The target is Lectin A from Photorhabdus laumondii subsp. laumondii.

Target sequence (residues cited without a chain label): MSDWSGSVPANAENGKSTGLILKQGDTISVVAHGWVKYGRDNVEWAAPDGPVPNNPQPSSIATLVAKIANKKFAIGNGVLHKTVPVDGELILLFNDVPGTFGDNSGEFQVEVIIESRYSPLK

Starting antibody Fv (heavy chain HC and light chain LC, each numbered sequentially): VH: QVQLVQSGAEVKKPGASVKVSCKASGYTFTNAYFEWVRQAPRQGLEWMGEISFSTGMTRLNQKFKDRVTMTRDTSTSTVYMELSSLRSEDTAVYYCARSTIIVNMAYWGQGTLVTVSS VL: DIVMTQTPLSLSVTPGQPASISCRSSQSLHDDDRLSEFYWYLHKPGQPPQLLIYEIPIRLSGVPDRFSGSGSGTDFTLKISRVEAEDVGVYYCMQDIELPNTFGGGTKVEIK

The two are predicted to dock like this:
């Protein structure tokens, strides 16, 4: 059972707010699937891990990423048992260059599981 | 298409306050942060703080902690920075900037010159 | 506070020649995640600062490909393969891994 499931549209430059409020030391897992287009060219397709191999993009462009407060990190097809580094809401994003989201289409399906909540005292 | 238009230049005396506005257009402001950066004459860029447009929560550079207030008005798409107890060292151009989710300070306003002189 | 140290403080470059700017952070900006928290801005005379490069080596849309960023950890470099008159200004590196966000001291680039 996921604590959150939803879609992350490729054209959402402001990302997808999950509503999950996390605290430093919580452990989460994220899995994602699907295909999006990040342009009009027939080769401009991406999975959450990134673009098709015959049209690579630099760094983390065209991948699924996350932000919690001031911390940014890769998600791709998934991360397991990731320790949350800072308090904040989990926000998910298809990582494209600012101002280029207009021609993007499709969405990723994403599930988030809170594996544990940090508790400093018994 | 993101535009940030700041209020005009100000001349102030030491001990006064100044409030600079920054009106944003071109996007909805969900999940947006707005930054304030200043540059004194012949000096570099100095980050002053940020405000979440959706919540109004701020994070301030401790250098300014008791002199800076940042606010926003969601109905007019405007953010504000107020600097109190002005000194001559506060003479600078003050910039607002907007961050995307991943990219910090991606869009900048035109700057507001604040001159503090006796 | 993370200190960002830029070298050189200024460059005077013949048009068409390369330029290289170095930025060194007082602590590692590396995160085990794939995203970099490092930026290059250009402040041209009479204009507000503009973002050139984020998440090494990603250029913002509209930034010419003669600009390239590289580096990791504590050492970062901006290169301009052929300096043009429009590239004149002060270049700043910046980090946002920890608050306060901090800029380097700047590198002024001029045309000879």

All structures and outcomes here are computed predictions, not measurements, and real binding may differ.

Q: HC N31 touches target N14, S17 and I91, HC T100 meets P98, and LC R34 grazes A74. Keep, cut or indifferent: HC N31->H, HC T100->A and LC R34->V?

A: Indifferent; predicted binding is flat, so the start remains the reference, the best design so far. Histidine retains the N14 and I91 contacts, perhaps enough to stand in for asparagine.

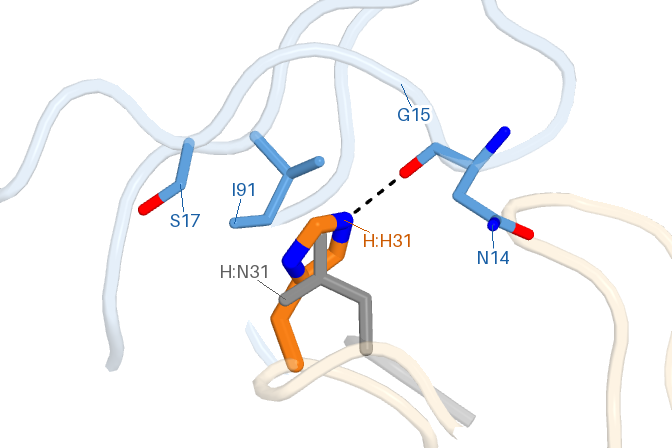
HC N31->H beside target N14, S17 and I91, with the old side chain gray, the new orange and target residues blue. Throughout, dashed lines are the polar contacts of just the one model drawn; the text follows the consensus of the predictions, so the two can differ.

Q: HC F29 has no steady contact, while HC I102 rests against V65, K72 and L93. What would you expect from HC F29->Y and HC I102->T?

A: Weaker predicted binding. Tyrosine reaches E13 and N14, while threonine trades V65 and L93 for a hydrogen bond to N95, which may not repay the lost packing here.

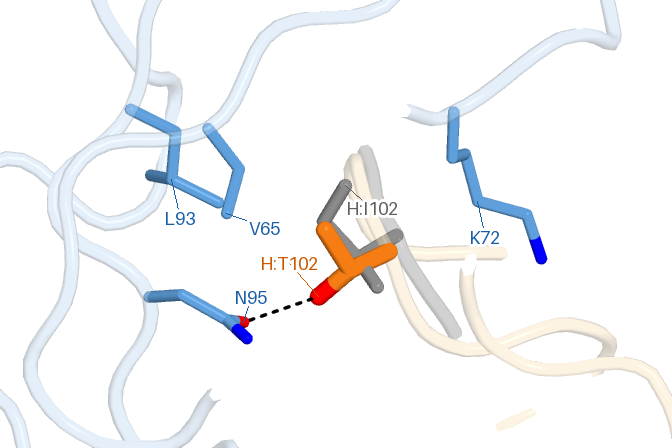
HC I102->T with target V65, K72, L93 and N95.

Q: HC Y33 lacks a steady partner; HC I101 contacts N14, K67, I91 and L93. What is the effect of HC Y33->F and HC I101->A?

A: Negative, by prediction. Phenylalanine finds I91, but alanine retains only N14 and L93. Losing the backbone hydrogen bond to K67 may contribute.

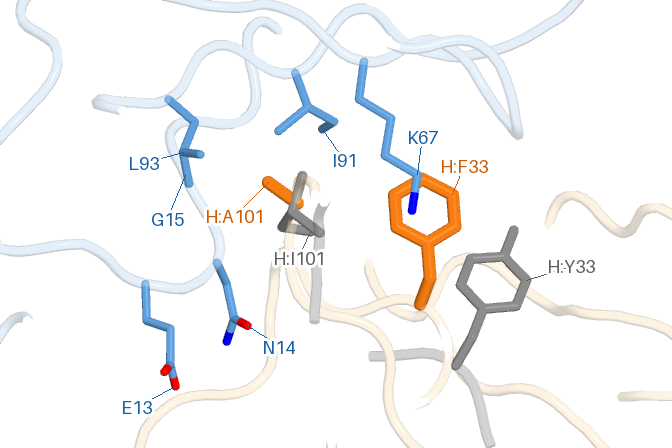
HC I101->A and HC Y33->F near target N14, K67, I91 and L93.

Q: HC N31 hydrogen-bonds to N14 and S17, LC P57 has no steady contact, and LC D96 salt-bridges K72. What is the outcome of HC N31->L, LC P57->S and LC D96->Q?

A: A reduction in modelled binding. Leucine keeps only I91, glutamine bonds to N70 and K71, and the pose shifts, possibly because polar anchors are gone.

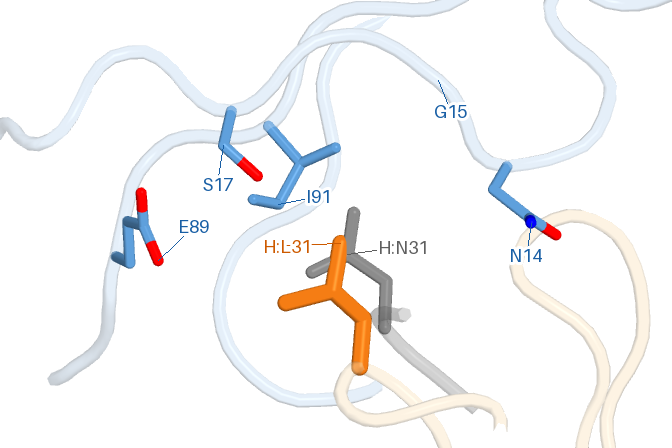
HC N31->L beside target N14, S17 and I91.

Q: HC I102 lies against V65, K72 and L93. If HC I102->T joins HC N31->H, HC T100->A and LC R34->V, does the binder hold on differently?

A: Yes, slightly better in the prediction, and this becomes the reference. Threonine hydrogen-bonds to target D96's backbone, the HC A100 backbone bonds to K67, and LC V34 meets F73. The other three changes are neutral together, so threonine appears to help in their company, perhaps through its hydroxyl.

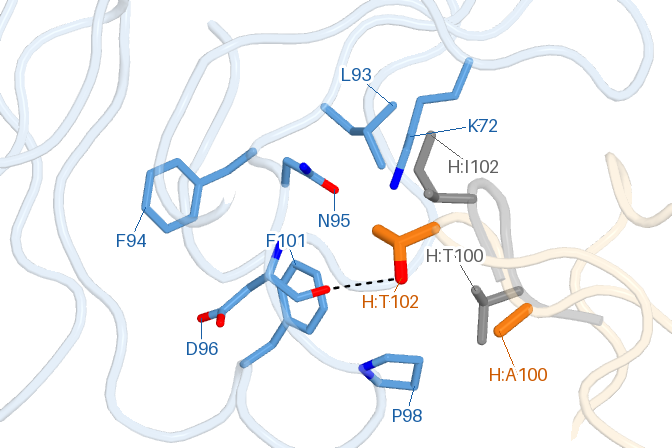
HC I102->T and HC T100->A near target K72, N95, D96 and P98.

Q: HC M57 has no steady contact, and framework LC Y54 brushes target I61, D96, V97 and P98. Are HC M57->R and LC Y54->I tolerated?

A: No, predicted affinity falls. Arginine finds no partner and isoleucine only grazes I61. The tyrosine ring may provide useful cover near P98.

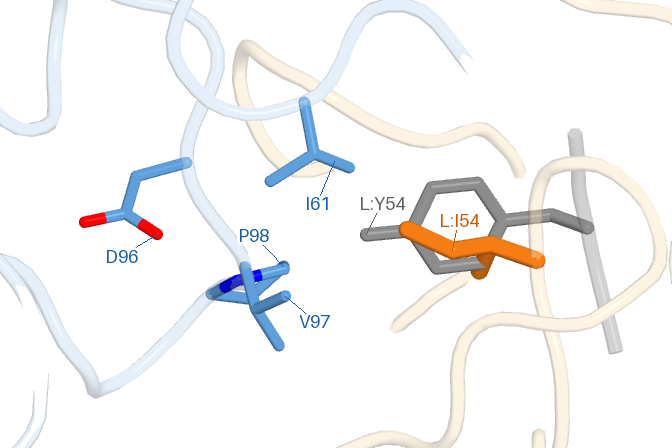
LC Y54->I with target I61, D96, V97 and P98.

Q: HC T102 bonds to target K72 and D96, LC D33 holds A74 and K82, and LC S36 grazes K72. What is your call on HC T102->K, LC D33->Q and LC S36->Y?

A: Cut; predicted binding is far worse. The binder cannot be placed reliably, so contacts offer no explanation, though a lysine near target K67 could bring crowding and repulsion.

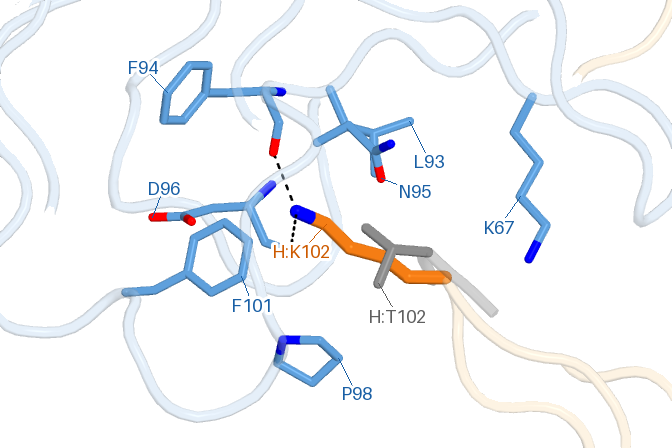
HC T102->K near target K67, L93, N95 and D96.

Q: HC Y33 touches A69 and N70, HC M57 nothing steadily, LC E55 holds S59, S60 and K72, and LC I97 bonds to K71. What should HC Y33->M, HC M57->H, LC E55->Q and LC I97->Q do to binding?

A: They are expected to weaken it. Methionine merely brushes K67, LC Q55 keeps only S60, and LC Q97 preserves its backbone bond. Lost aromatic packing and the missing K72 salt bridge are plausible causes.

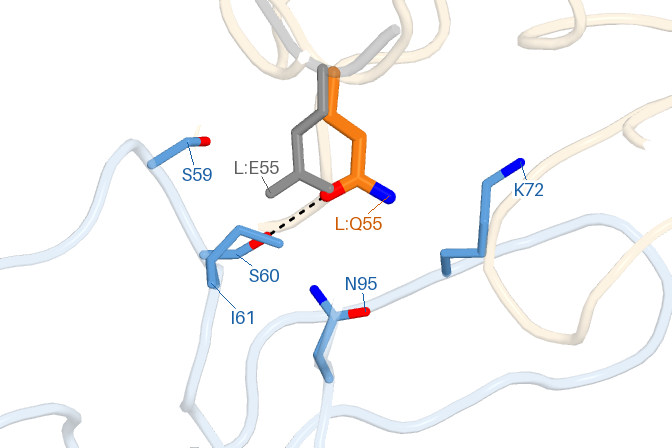
LC E55->Q beside target S59, S60 and K72.

Q: HC H31 contacts S17 and I91, HC M57 remains unengaged, HC I101 meets N14, K67 and L93, and LC P57 touches P58. What is the effect of HC H31->N, HC M57->E, HC I101->V and LC P57->S?

A: Negative, as computed. Asparagine regains the N14 bond, but valine stops packing against K67 and serine leaves P58. Looser contact around P58 may matter, though no change is isolated.

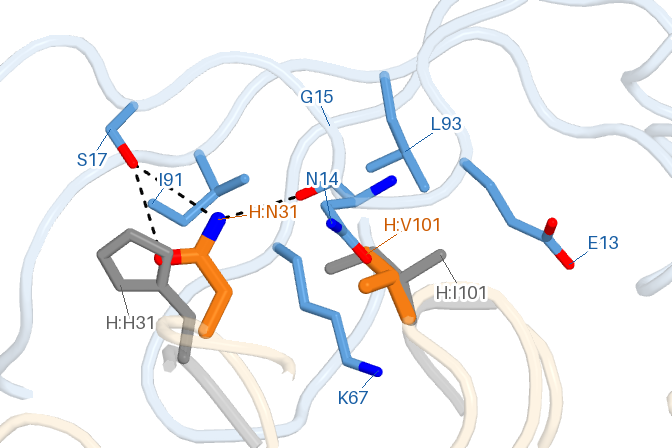
HC I101->V and HC H31->N near target N14, S17, K67 and L93.

Q: LC D33 bonds to A74 and salt-bridges K82; LC S61 bonds to the P98 backbone. What comes of LC D33->F and LC S61->V?

A: A predicted improvement, and a new reference. Phenylalanine keeps the A74 backbone bond and lies against F73, A74 and K82, while valine skims target V97, P98 and T100. Nonpolar contact at either site may help.

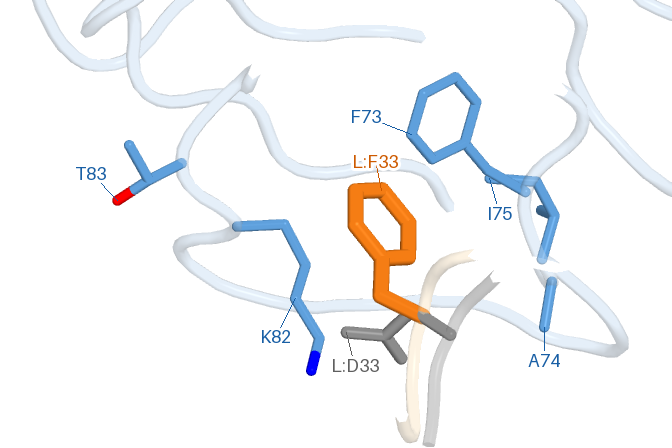
LC D33->F with target F73, A74 and K82.

Q: LC F33 covers F73, A74 and K82, while LC E37 lacks a steady contact. With LC F33->D and LC E37->L, does the hold change?

A: Not really; modelled binding is about the same, and the reference stays. Aspartate restores the K82 salt bridge and leucine grazes K71. Charge pairing may substitute for ring packing.

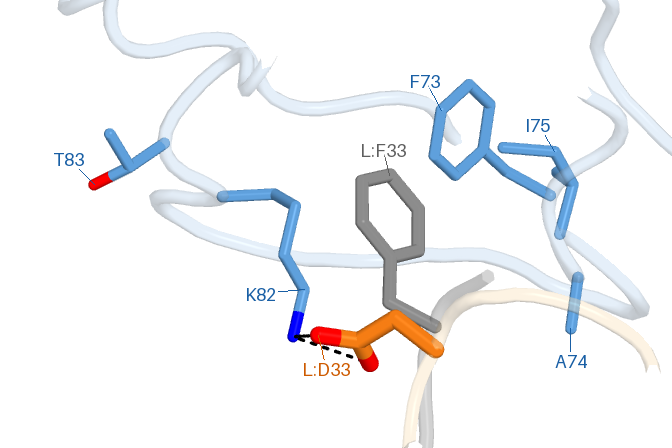
LC F33->D with target F73, A74 and K82.

Q: HC F29 touches N14, HC I101 meets N14, K67 and L93, and LC D32 brushes A74. Are HC F29->Y, HC I101->A and LC D32->E tolerated?

A: Yes, with predicted affinity about unchanged, though they are not carried forward. Tyrosine bonds to K67. Alanine reaches target F101 and this time keeps the K67 backbone bond, which may explain the tolerance.

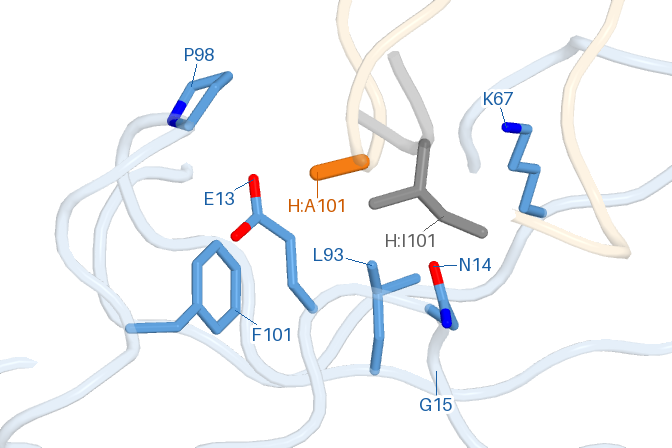
HC I101->A near target N14, K67, L93 and F101.

Q: HC I101 still meets N14, K67 and L93, LC F33 covers F73, A74 and K82, and LC S36 bonds to K72. Keep or cut HC I101->A, LC F33->D and LC S36->G?

A: Keep; predicted binding improves slightly, making this the reference. Alanine touches target E13 and F101 and retains the K67 bond, aspartate pairs with K82, and glycine has no steady contact. Smaller side chains may let the loops settle better.

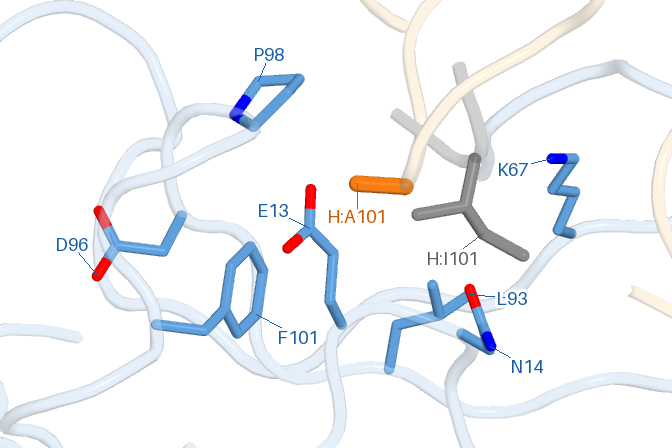
HC I101->A near target E13, K67 and F101.

Q: HC H31 touches N14 and I91, LC D33 and LC E55 salt-bridge K82 and K72 respectively, and LC V61 skims P98. What would you expect of HC H31->I, LC D33->V, LC E55->L and LC V61->I?

A: Weaker computed binding. All four find packing, including LC V33 on F73 and LC L55 on S59 and I61, but this probably cannot replace the lost salt bridges and hydrogen bonds.

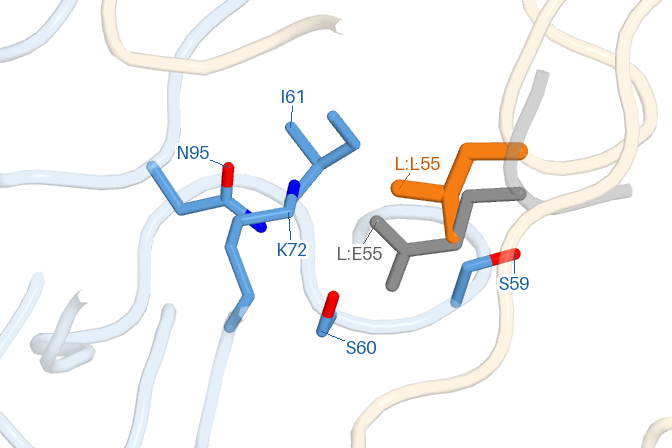
LC E55->L beside target S59, S60, I61 and K72.

Q: HC F29 grazes N14, LC V34 touches F73, and LC D96 bonds through its backbone to K71. How do HC F29->A, LC V34->Y and LC D96->Y affect binding?

A: Negatively, the model predicts. Alanine meets N14, LC Y34 spans K71, F73 and P85, and LC Y96 bonds to N70. These gains do not explain the decline; HC Y33 losing contacts with K67 and A69 might.

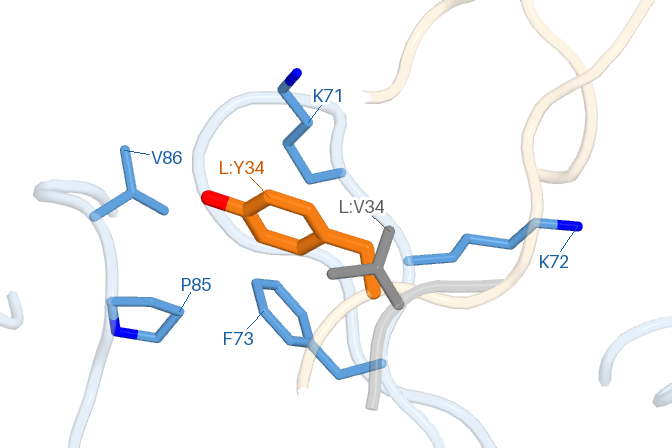
LC V34->Y with target K71, F73 and P85.

The best design overall is: VH: QVQLVQSGAEVKKPGASVKVSCKASGYTFTHAYFEWVRQAPRQGLEWMGEISFSTGMTRLNQKFKDRVTMTRDTSTSTVYMELSSLRSEDTAVYYCARSAATVNMAYWGQGTLVTVSS VL: DIVMTQTPLSLSVTPGQPASISCRSSQSLHDDDVLGEFYWYLHKPGQPPQLLIYEIPIRLVGVPDRFSGSGSGTDFTLKISRVEAEDVGVYYCMQDIELPNTFGGGTKVEIK

It is predicted to bind far better than the start, and carries HC N31->H, T100->A, I101->A and I102->T, with LC R34->V, S36->G and S61->V.

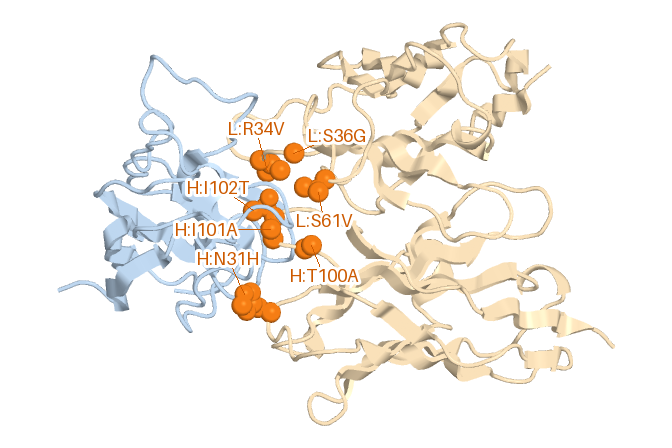
The final complex, with the target pale blue, the binder pale orange and side chains that differ from the start as orange spheres.

The predictions favor a compact CDR-H3: HC A100 against P98, HC A101 with its backbone bonded to K67, and a small polar HC T102 bonding to K72 and N95. Around it, they favor rings at HC 31 and HC 33, covering N14, I91 and the A69–N70 turn, and nonpolar LC V34, LC L35, LC Y54 and LC P57 against F73, P98 and P58. LC 55 suits an acid facing S59, S60 and K72, while LC 33 accepts either aspartate or phenylalanine beside K82.

Because changes come in groups, the warnings are tentative. The predictions disfavor lysine at HC 102, aliphatic residues at HC 31, replacing HC Y33, LC Y54 or LC P57, and removing the acids at LC 55 and LC 96 from this lysine-rich surface.